# Reshaping a nanobody interface against an HPt domain

The target is an HPt domain-containing protein from Nonlabens, and the sequence shown may cover just one of its domains. All structures and outcomes here are computed predictions, not measurements.

Target: MSKNDILELEQLRESFGDDPETFVAVLEMFMQEVPMDYDDLISKMGQEDYYASGLLAHKVKSSYRMLGMEKETLLLQEIEDRAKRKENTHEIPVLFKQFQDGYEEGLKLIMRTIKHLKKKI

Starting nanobody: QVQLQESGGGLVQAGGSLRLSCAASGNTSGINYMGWYRQAPGKERELVAGITNNGRTNYADSVKGRFTISRDNAKNTVYLQMNSLKPEDTAVYYCAVFRIEDGGGISGHTYWGQGTQVTVSS

In silico complex, binder last:
Amino acid sequence: MSKNDILELEQLRESFGDDPETFVAVLEMFMQEVPMDYDDLISKMGQEDYYASGLLAHKVKSSYRMLGMEKETLLLQEIEDRAKRKENTHEIPVLFKQFQDGYEEGLKLIMRTIKHLKKKI
Amino acid sequence: QVQLQESGGGLVQAGGSLRLSCAASGNTSGINYMGWYRQAPGKERELVAGITNNGRTNYADSVKGRFTISRDNAKNTVYLQMNSLKPEDTAVYYCAVFRIEDGGGISGHTYWGQGTQVTVSS
């Protein structure tokens, strides 16, 4: 991921057209919620509470999916599915590690995108 | 498809209050965002307030502290409580819903209501 990349927001653009005020609002709402949910998810994973981890993964997935962040969405979906079905739960920490590896760069991408869009307002 | 039904607009004196409602029906699974927009004569449509499926909210600077967006998950309805109304709030108010189907893909769809007139007399 290049330090100069921004999110394309393909789904939102197709739906709203060029509407940077809506895009900034959505991205800012992500930044208000997801870091707190991420901290909660770390805590539940550390407790090995995979039921609670799965519920949090579902919630966080919805936020990433709205932004079109497919890699994060799929990882969180994989965690949610295993937690819900109680199948292959030993894989949940591995999937979470993969999600964590990209988390901070994902936040940087979102913040760059907010900065870029605010210039258009 | 999602159908939106707006209600609650009308004429009110400055300083008064109104509550707008927007009920979503049809295929409402996968709604990620609901928002209120407004358009005054001769102006572009502008964002008033938005709410995500997780309950996070955002407000235009011009309405912060006066307007409150909320949702009733059971009814798939979003509300806009408008207090301390000013003549500058006079506009047609539109509800918008952004929906992404489960199972991924890149297809998001926005659905718009027909609008409800809010008129604030001085």

Residues are numbered sequentially along each chain, without an antibody numbering scheme.

The starting nanobody sits against a largely helical surface. Its Y33, Y37, F98, T110 and W112 gather around target F16, with Y33 extending to target V26 and M29 and Y37 hydrogen-bonding to target T22. On one side, CDR2 lies over target A25, M29, Q32, E33 and K59. On the other, N32 in CDR1 and I100 in CDR3 meet target M66, while the backbone of binder E101 hydrogen-bonds to target R65.

Every mutation is in the nanobody. Each mutant is built on, and compared with, the incumbent, the best design so far.

## 1. N32I + I100F

The N32I + I100F mutant is expected to be a much weaker binder. In the starting design, both positions rest against target M66, and I100 also meets target R65. Greater hydrophobic bulk seems reasonable beside a methionine, but the mutant has no reliable modelled placement, so neither mutation can be singled out. The starting design remains the incumbent.

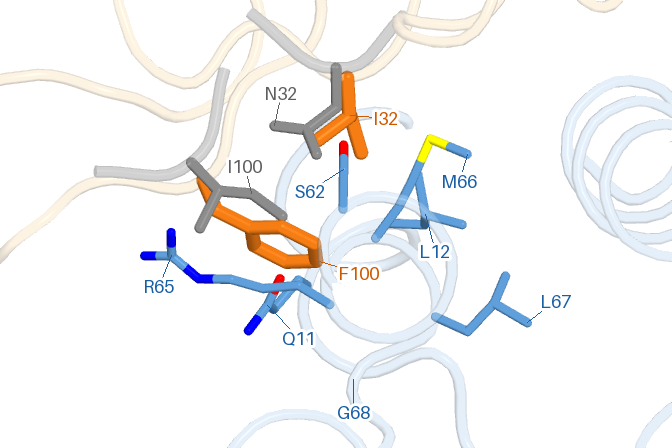
N32I and I100F overlaid on the earlier pose near target S62, R65 and M66, with old side chains gray, new ones orange and target residues blue. Only one of the repeated predictions is pictured each time, with dashes for its possible hydrogen bonds; only those that persist from model to model count as bonds in the text.

## 2. Y33F + N54G + R56F + S107K

Y33F + N54G + R56F + S107K is predicted to improve binding. F33 keeps the tyrosine's contacts with target F16, V26 and M29, a nonpolar patch suited to a plain ring. G54 exchanges contact with target E33 and K59 for a backbone hydrogen bond to E33. F56 stays against target Q32 and E33 but trades M29 for M36. K107 grazes target Q11 and E14, where serine had no lasting contact.

Binder N32 and T52 also gain hydrogen bonds, to target S62 and E33 respectively. The credit belongs to the set, and all four mutations are carried forward.

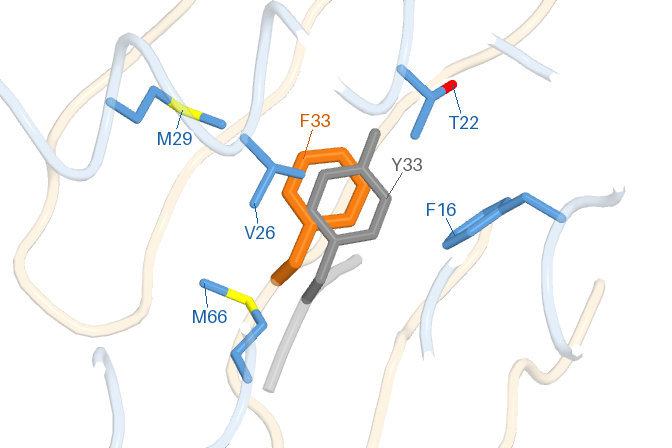
Y33F beside target F16, T22, V26, M29 and M66.

## 3. F33N + T52A

With F33N + T52A, the modelled interaction gets far weaker. The incumbent's F33 covers target F16, V26 and M29, while its T52 touches target M29 and hydrogen-bonds to E33. No dependable pose emerges for the mutant. Losing both the ring and the hydroxyl plausibly strips away nonpolar and polar support together, and the pair is dropped.

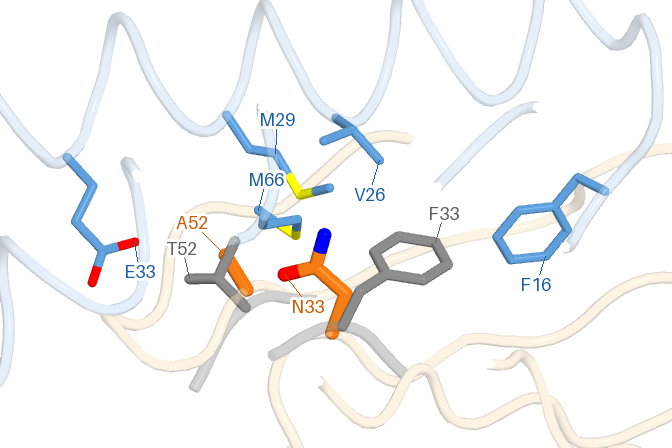
F33N and T52A superimposed on the earlier pose, with target F16, V26, M29 and E33.

## 4. I106F + K107R

I106F + K107R is expected to reduce affinity sharply. Beforehand, the backbone of I106 hydrogen-bonds to target Q11, and K107 brushes target Q11 and E14. The mutant keeps the positive charge and enlarges both side chains, but its placement is too uncertain to reveal what is disturbed. The incumbent stands.

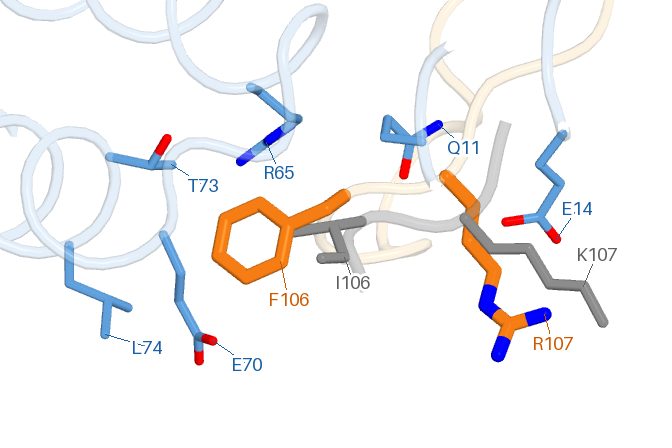
I106F and K107R with target Q11, E14, R65 and E70.

## 5. I100F + H109Y

The I100F + H109Y mutant ranks higher and becomes the incumbent. F100 keeps the isoleucine's contacts with target R65 and M66 and extends to S62, although binder N32 loses its hydrogen bond to that serine. Y109, like the histidine, only skims target S15.

An aromatic ring suits methionine and the long arm of arginine, making F100 the likelier contributor, though it is not tested alone. Its presence in mutant 1 shows that a poor combination need not condemn each member.

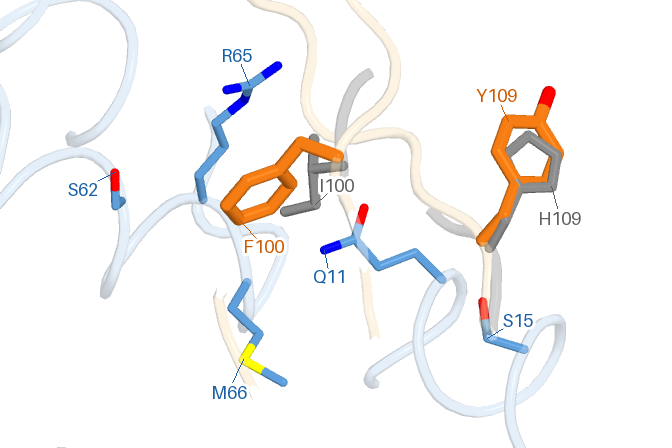
I100F and H109Y near target S15, S62, R65 and M66.

## 6. N32L + G104Y

N32L + G104Y is predicted to impair binding severely. In the incumbent, N32 lies against target M66 and G104 just reaches target R65. The leucine may fit poorly, or the tyrosine may crowd a loop position that had no side chain. Without a trustworthy pose these possibilities cannot be separated, and neither mutation is kept.

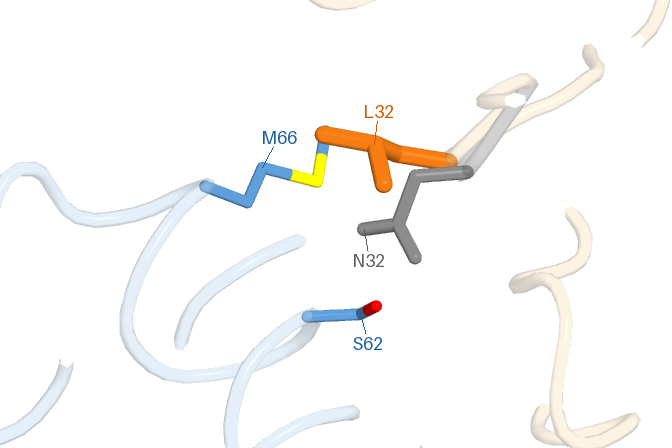
N32L laid onto the earlier pose beside target S62 and M66.

## 7. T52R + F56V

The T52R + F56V mutant ranks far lower and is discarded. It replaces the compact threonine that meets target M29 and hydrogen-bonds to E33, and shrinks the ring lying across target Q32, E33 and M36. Arginine could in principle pair with E33, but the model finds no convincing arrangement. Crowding at 52 and lost coverage at 56 are both plausible causes.

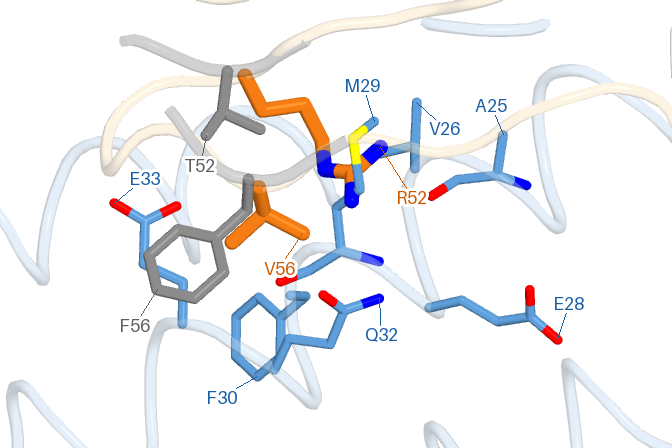
T52R and F56V overlaid on the earlier pose, near target M29, Q32 and E33.

## 8. F98P + G105E

F98P + G105E makes the modelled interaction much weaker. F98 spans target S15, F16 and M66, whereas proline reaches only F16. The backbone hydrogen bond from G105 to target R65 disappears, and E105 finds no stable partner.

Elsewhere, binder F33 loses target F16 and M66, and binder F100 shifts from target S62 to Q11. A backbone hydrogen bond gained between binder G54 and target E33 does not compensate. The pattern suggests a loosened hydrophobic center, and the incumbent is retained.

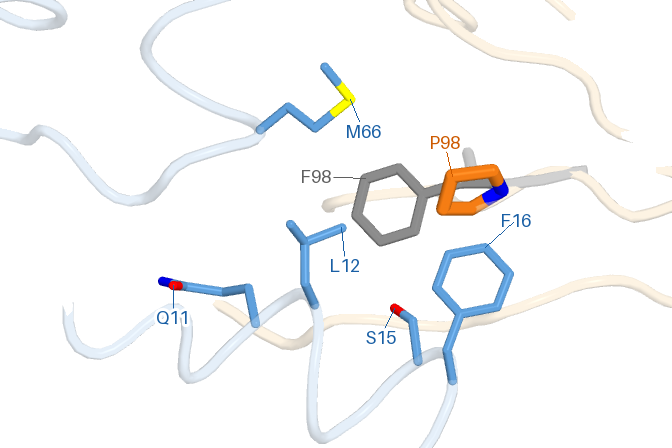
F98P among target Q11, L12, S15, F16 and M66.

## 9. T52H + F56N + F100Q + G108Y

A much weaker binder is expected from T52H + F56N + F100Q + G108Y. Polar amides replace the rings that cover target Q32, E33 and M36 (F56) and S62, R65 and M66 (F100). Bulkier residues replace T52, which hydrogen-bonds to target E33, and G108, whose backbone bonds to target S15. The mutant cannot be placed with confidence, and so many changes obscure the cause. None is adopted.

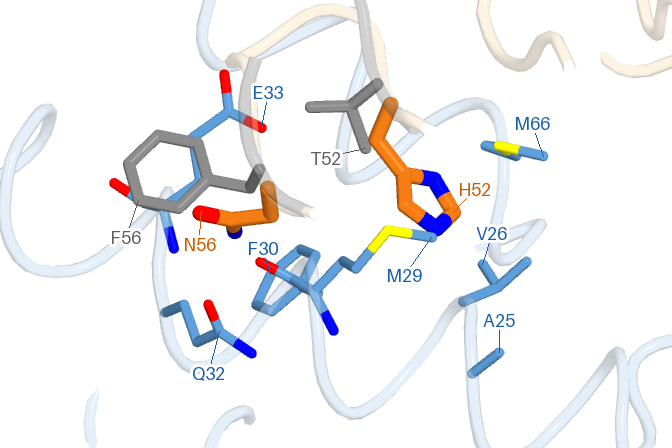
T52H and F56N superimposed on the earlier pose, with target M29, Q32 and E33.

## 10. G104S + G108L

G104S + G108L leaves predicted affinity about the same. S104 gives up glycine's faint contact with target R65. L108 moves its backbone hydrogen bond from target S15 to Q11 and nestles against Q11, L12 and S15.

Binder T110 gains a hydrogen bond to target S15, but binder F98 exchanges that serine for target T22, and binder F33 loses target F16 and M66. Gains and losses appear to cancel, so the incumbent stays.

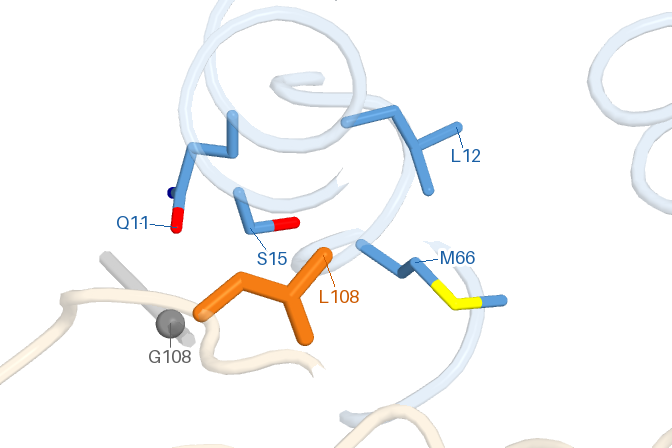
G108L beside target Q11, L12, S15 and M66.

## 11. D102E + I106P + T110A

D102E + I106P + T110A is expected to enhance affinity. E102 lightly touches target H58, where aspartate had no regular partner. P106 keeps the backbone hydrogen bond to target Q11 but gives up isoleucine's contacts with R65, G68 and E70. A110 preserves threonine's contacts with target S15 and F16.

Around them, binder F100 and the G108 backbone engage target Q11, and binder N32 regains its bond to target S62. Binder F33 loses target M66, F100 loses target S62, and the E101 backbone releases target R65. These mixed changes do not clearly explain the gain, though proline may stiffen CDR3 in a useful shape. All three mutations are carried forward.

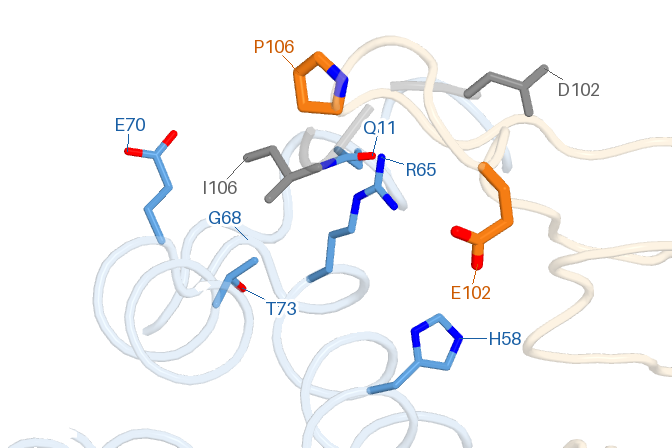
I106P and D102E with target Q11, H58, R65, G68 and E70.

## 12. G54N + N58L

Predicted binding drops steeply with G54N + N58L. The incumbent's G54 is barely in contact with target E33, while its N58 rests on target A25 and M29 and hydrogen-bonds to E28. Leucine cannot make that bond, and asparagine at 54 may no longer suit the altered CDR2. The mutant has no credible pose to test either idea and is set aside.

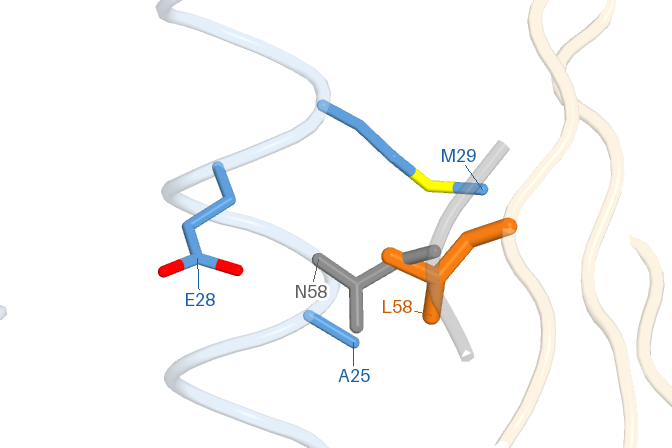
N58L near target A25, E28 and M29.

## 13. N58K + E101D

The N58K + E101D mutant ranks lower. K58 retains contact with target A25 and M29 and replaces the hydrogen bond to E28 with a salt bridge. D101, like the glutamate, merely brushes target R65. These contacts do not explain the decline, although an exposed salt bridge often repays little of the cost of shedding water. The incumbent is unchanged.

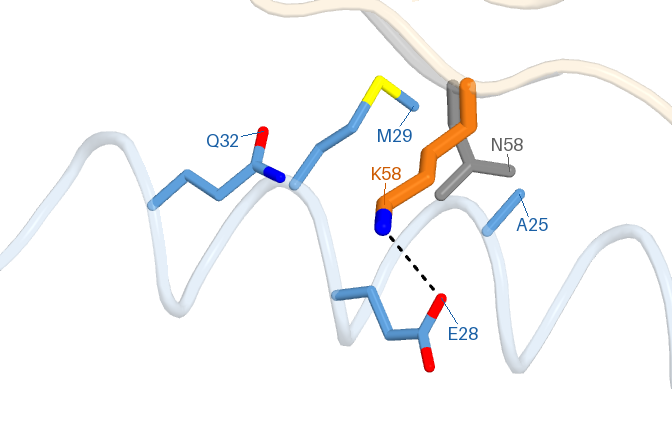
N58K with target A25, E28, M29 and Q32.

## 14. F33E + N58Y + F100Y

F33E + N58Y + F100Y is expected to reduce affinity greatly. It introduces a charge where F33 meets target F16, V26 and M29, removes the amide that bonds to target E28, and adds a hydroxyl to the ring against target Q11, R65 and M66. No reliable pose results. A carboxylate in the nonpolar patch is the most obvious suspect, but it is not isolated, and all three mutations are dropped.

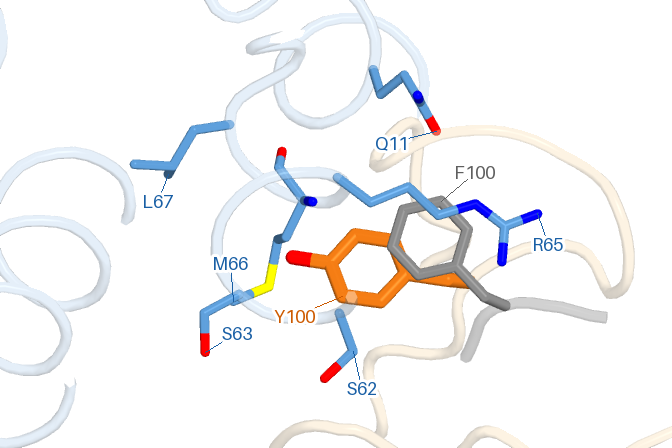
F100Y laid onto the earlier pose among target Q11, S62, R65 and M66.

## 15. G54R + N58Y + A96L + A110M

For G54R + N58Y + A96L + A110M, the modelled interaction is far weaker. R54 reaches well beyond the glycine, contacting target E33 and M36, bonding to E33 through its backbone and forming salt bridges with D37 and D40. It also approaches the like-charged target K59. Y58 keeps target A25 and M29 but loses the bond to E28. L96 presses more fully on target F16, and M110 retains S15 and F16.

Binder N32 and F100 gain target F30 and S62 respectively, and binder E46 escapes the like-charged target E21. However, binder F33 loses target F16 and V26. The added bulk may displace this central ring at a cost the new contacts cannot cover. The incumbent holds.

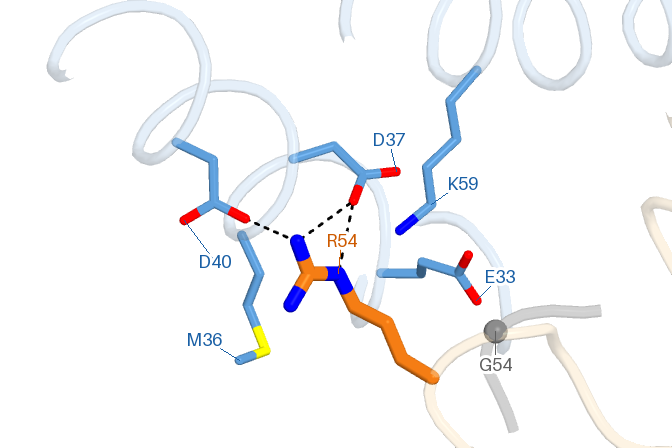
G54R with target E33, M36, D37, D40 and K59.

## 16. N32I + R99I

N32I + R99I is predicted to improve binding, and both mutations are kept. I32 trades asparagine's hydrogen bonds to target S62 for close contact with that residue, while staying against M66. Position 99 has no persistent target contact before or after, and the binder's G105 backbone loses its bond to target R65.

Isoleucine plausibly suits the methionine surface, though R99I could act indirectly through the loop. N32I and I100F, unfavorable together in mutant 1, now coexist, suggesting that their effect depends on the surrounding sequence.

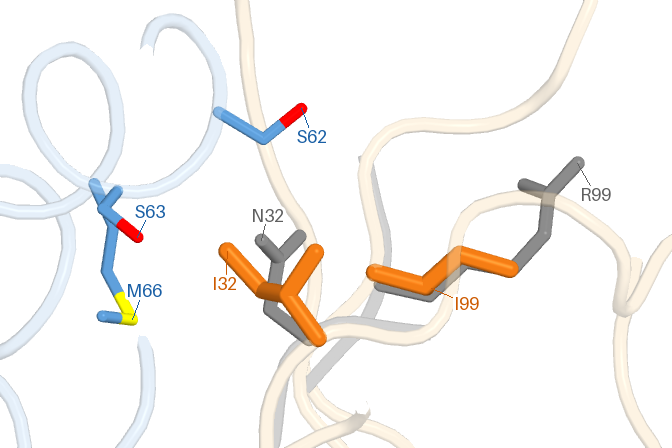
N32I and R99I with target S62, S63 and M66.

## The final design and what the target favors

Mutant 16 is the overall best. It ranks far above the starting design, has a confidently predicted interface, and combines the mutations of mutants 2, 5, 11 and 16.

Final nanobody: QVQLQESGGGLVQAGGSLRLSCAASGNTSGIIFMGWYRQAPGKERELVAGITNGGFTNYADSVKGRFTISRDNAKNTVYLQMNSLKPEDTAVYYCAVFIFEEGGGPKGYAYWGQGTQVTVSS

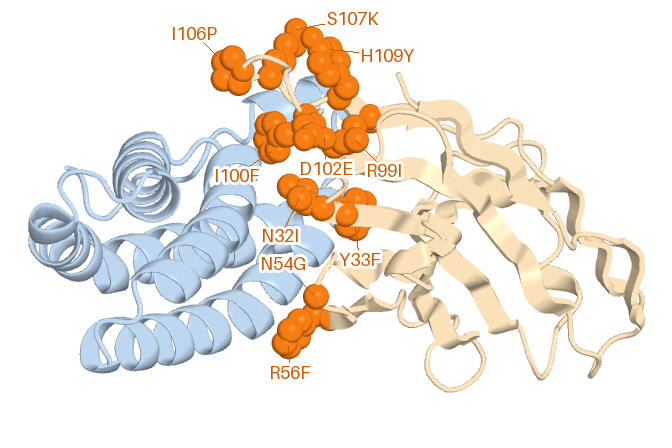
The final complex, with the target pale blue, the nanobody pale orange and side chains that differ from the start as orange spheres.

The predictions favor a hydrophobic center over target F16, V26, M29 and M66. Binder F33 and F98 supply its aromatic rings, with framework Y37 and W112 enclosing target F16. Nonpolar I32 and aromatic F100 cover the target M66 side, and F56 extends the interface to target M36.

At the rim, they favor compact residues that hydrogen-bond: binder T52 and the G54 backbone to target E33, and binder N58 to target E28. In CDR3, the backbones of P106 and G108 engage target Q11, that of A110 engages target S15, and K107 pairs with target E14.

The predictions argue against giving up the rings at binder positions 33, 56, 98 and 100, replacing T52 or N58, or pursuing peripheral salt bridges at the center's expense. Because every mutation is tested in company, these preferences are inferences from combinations.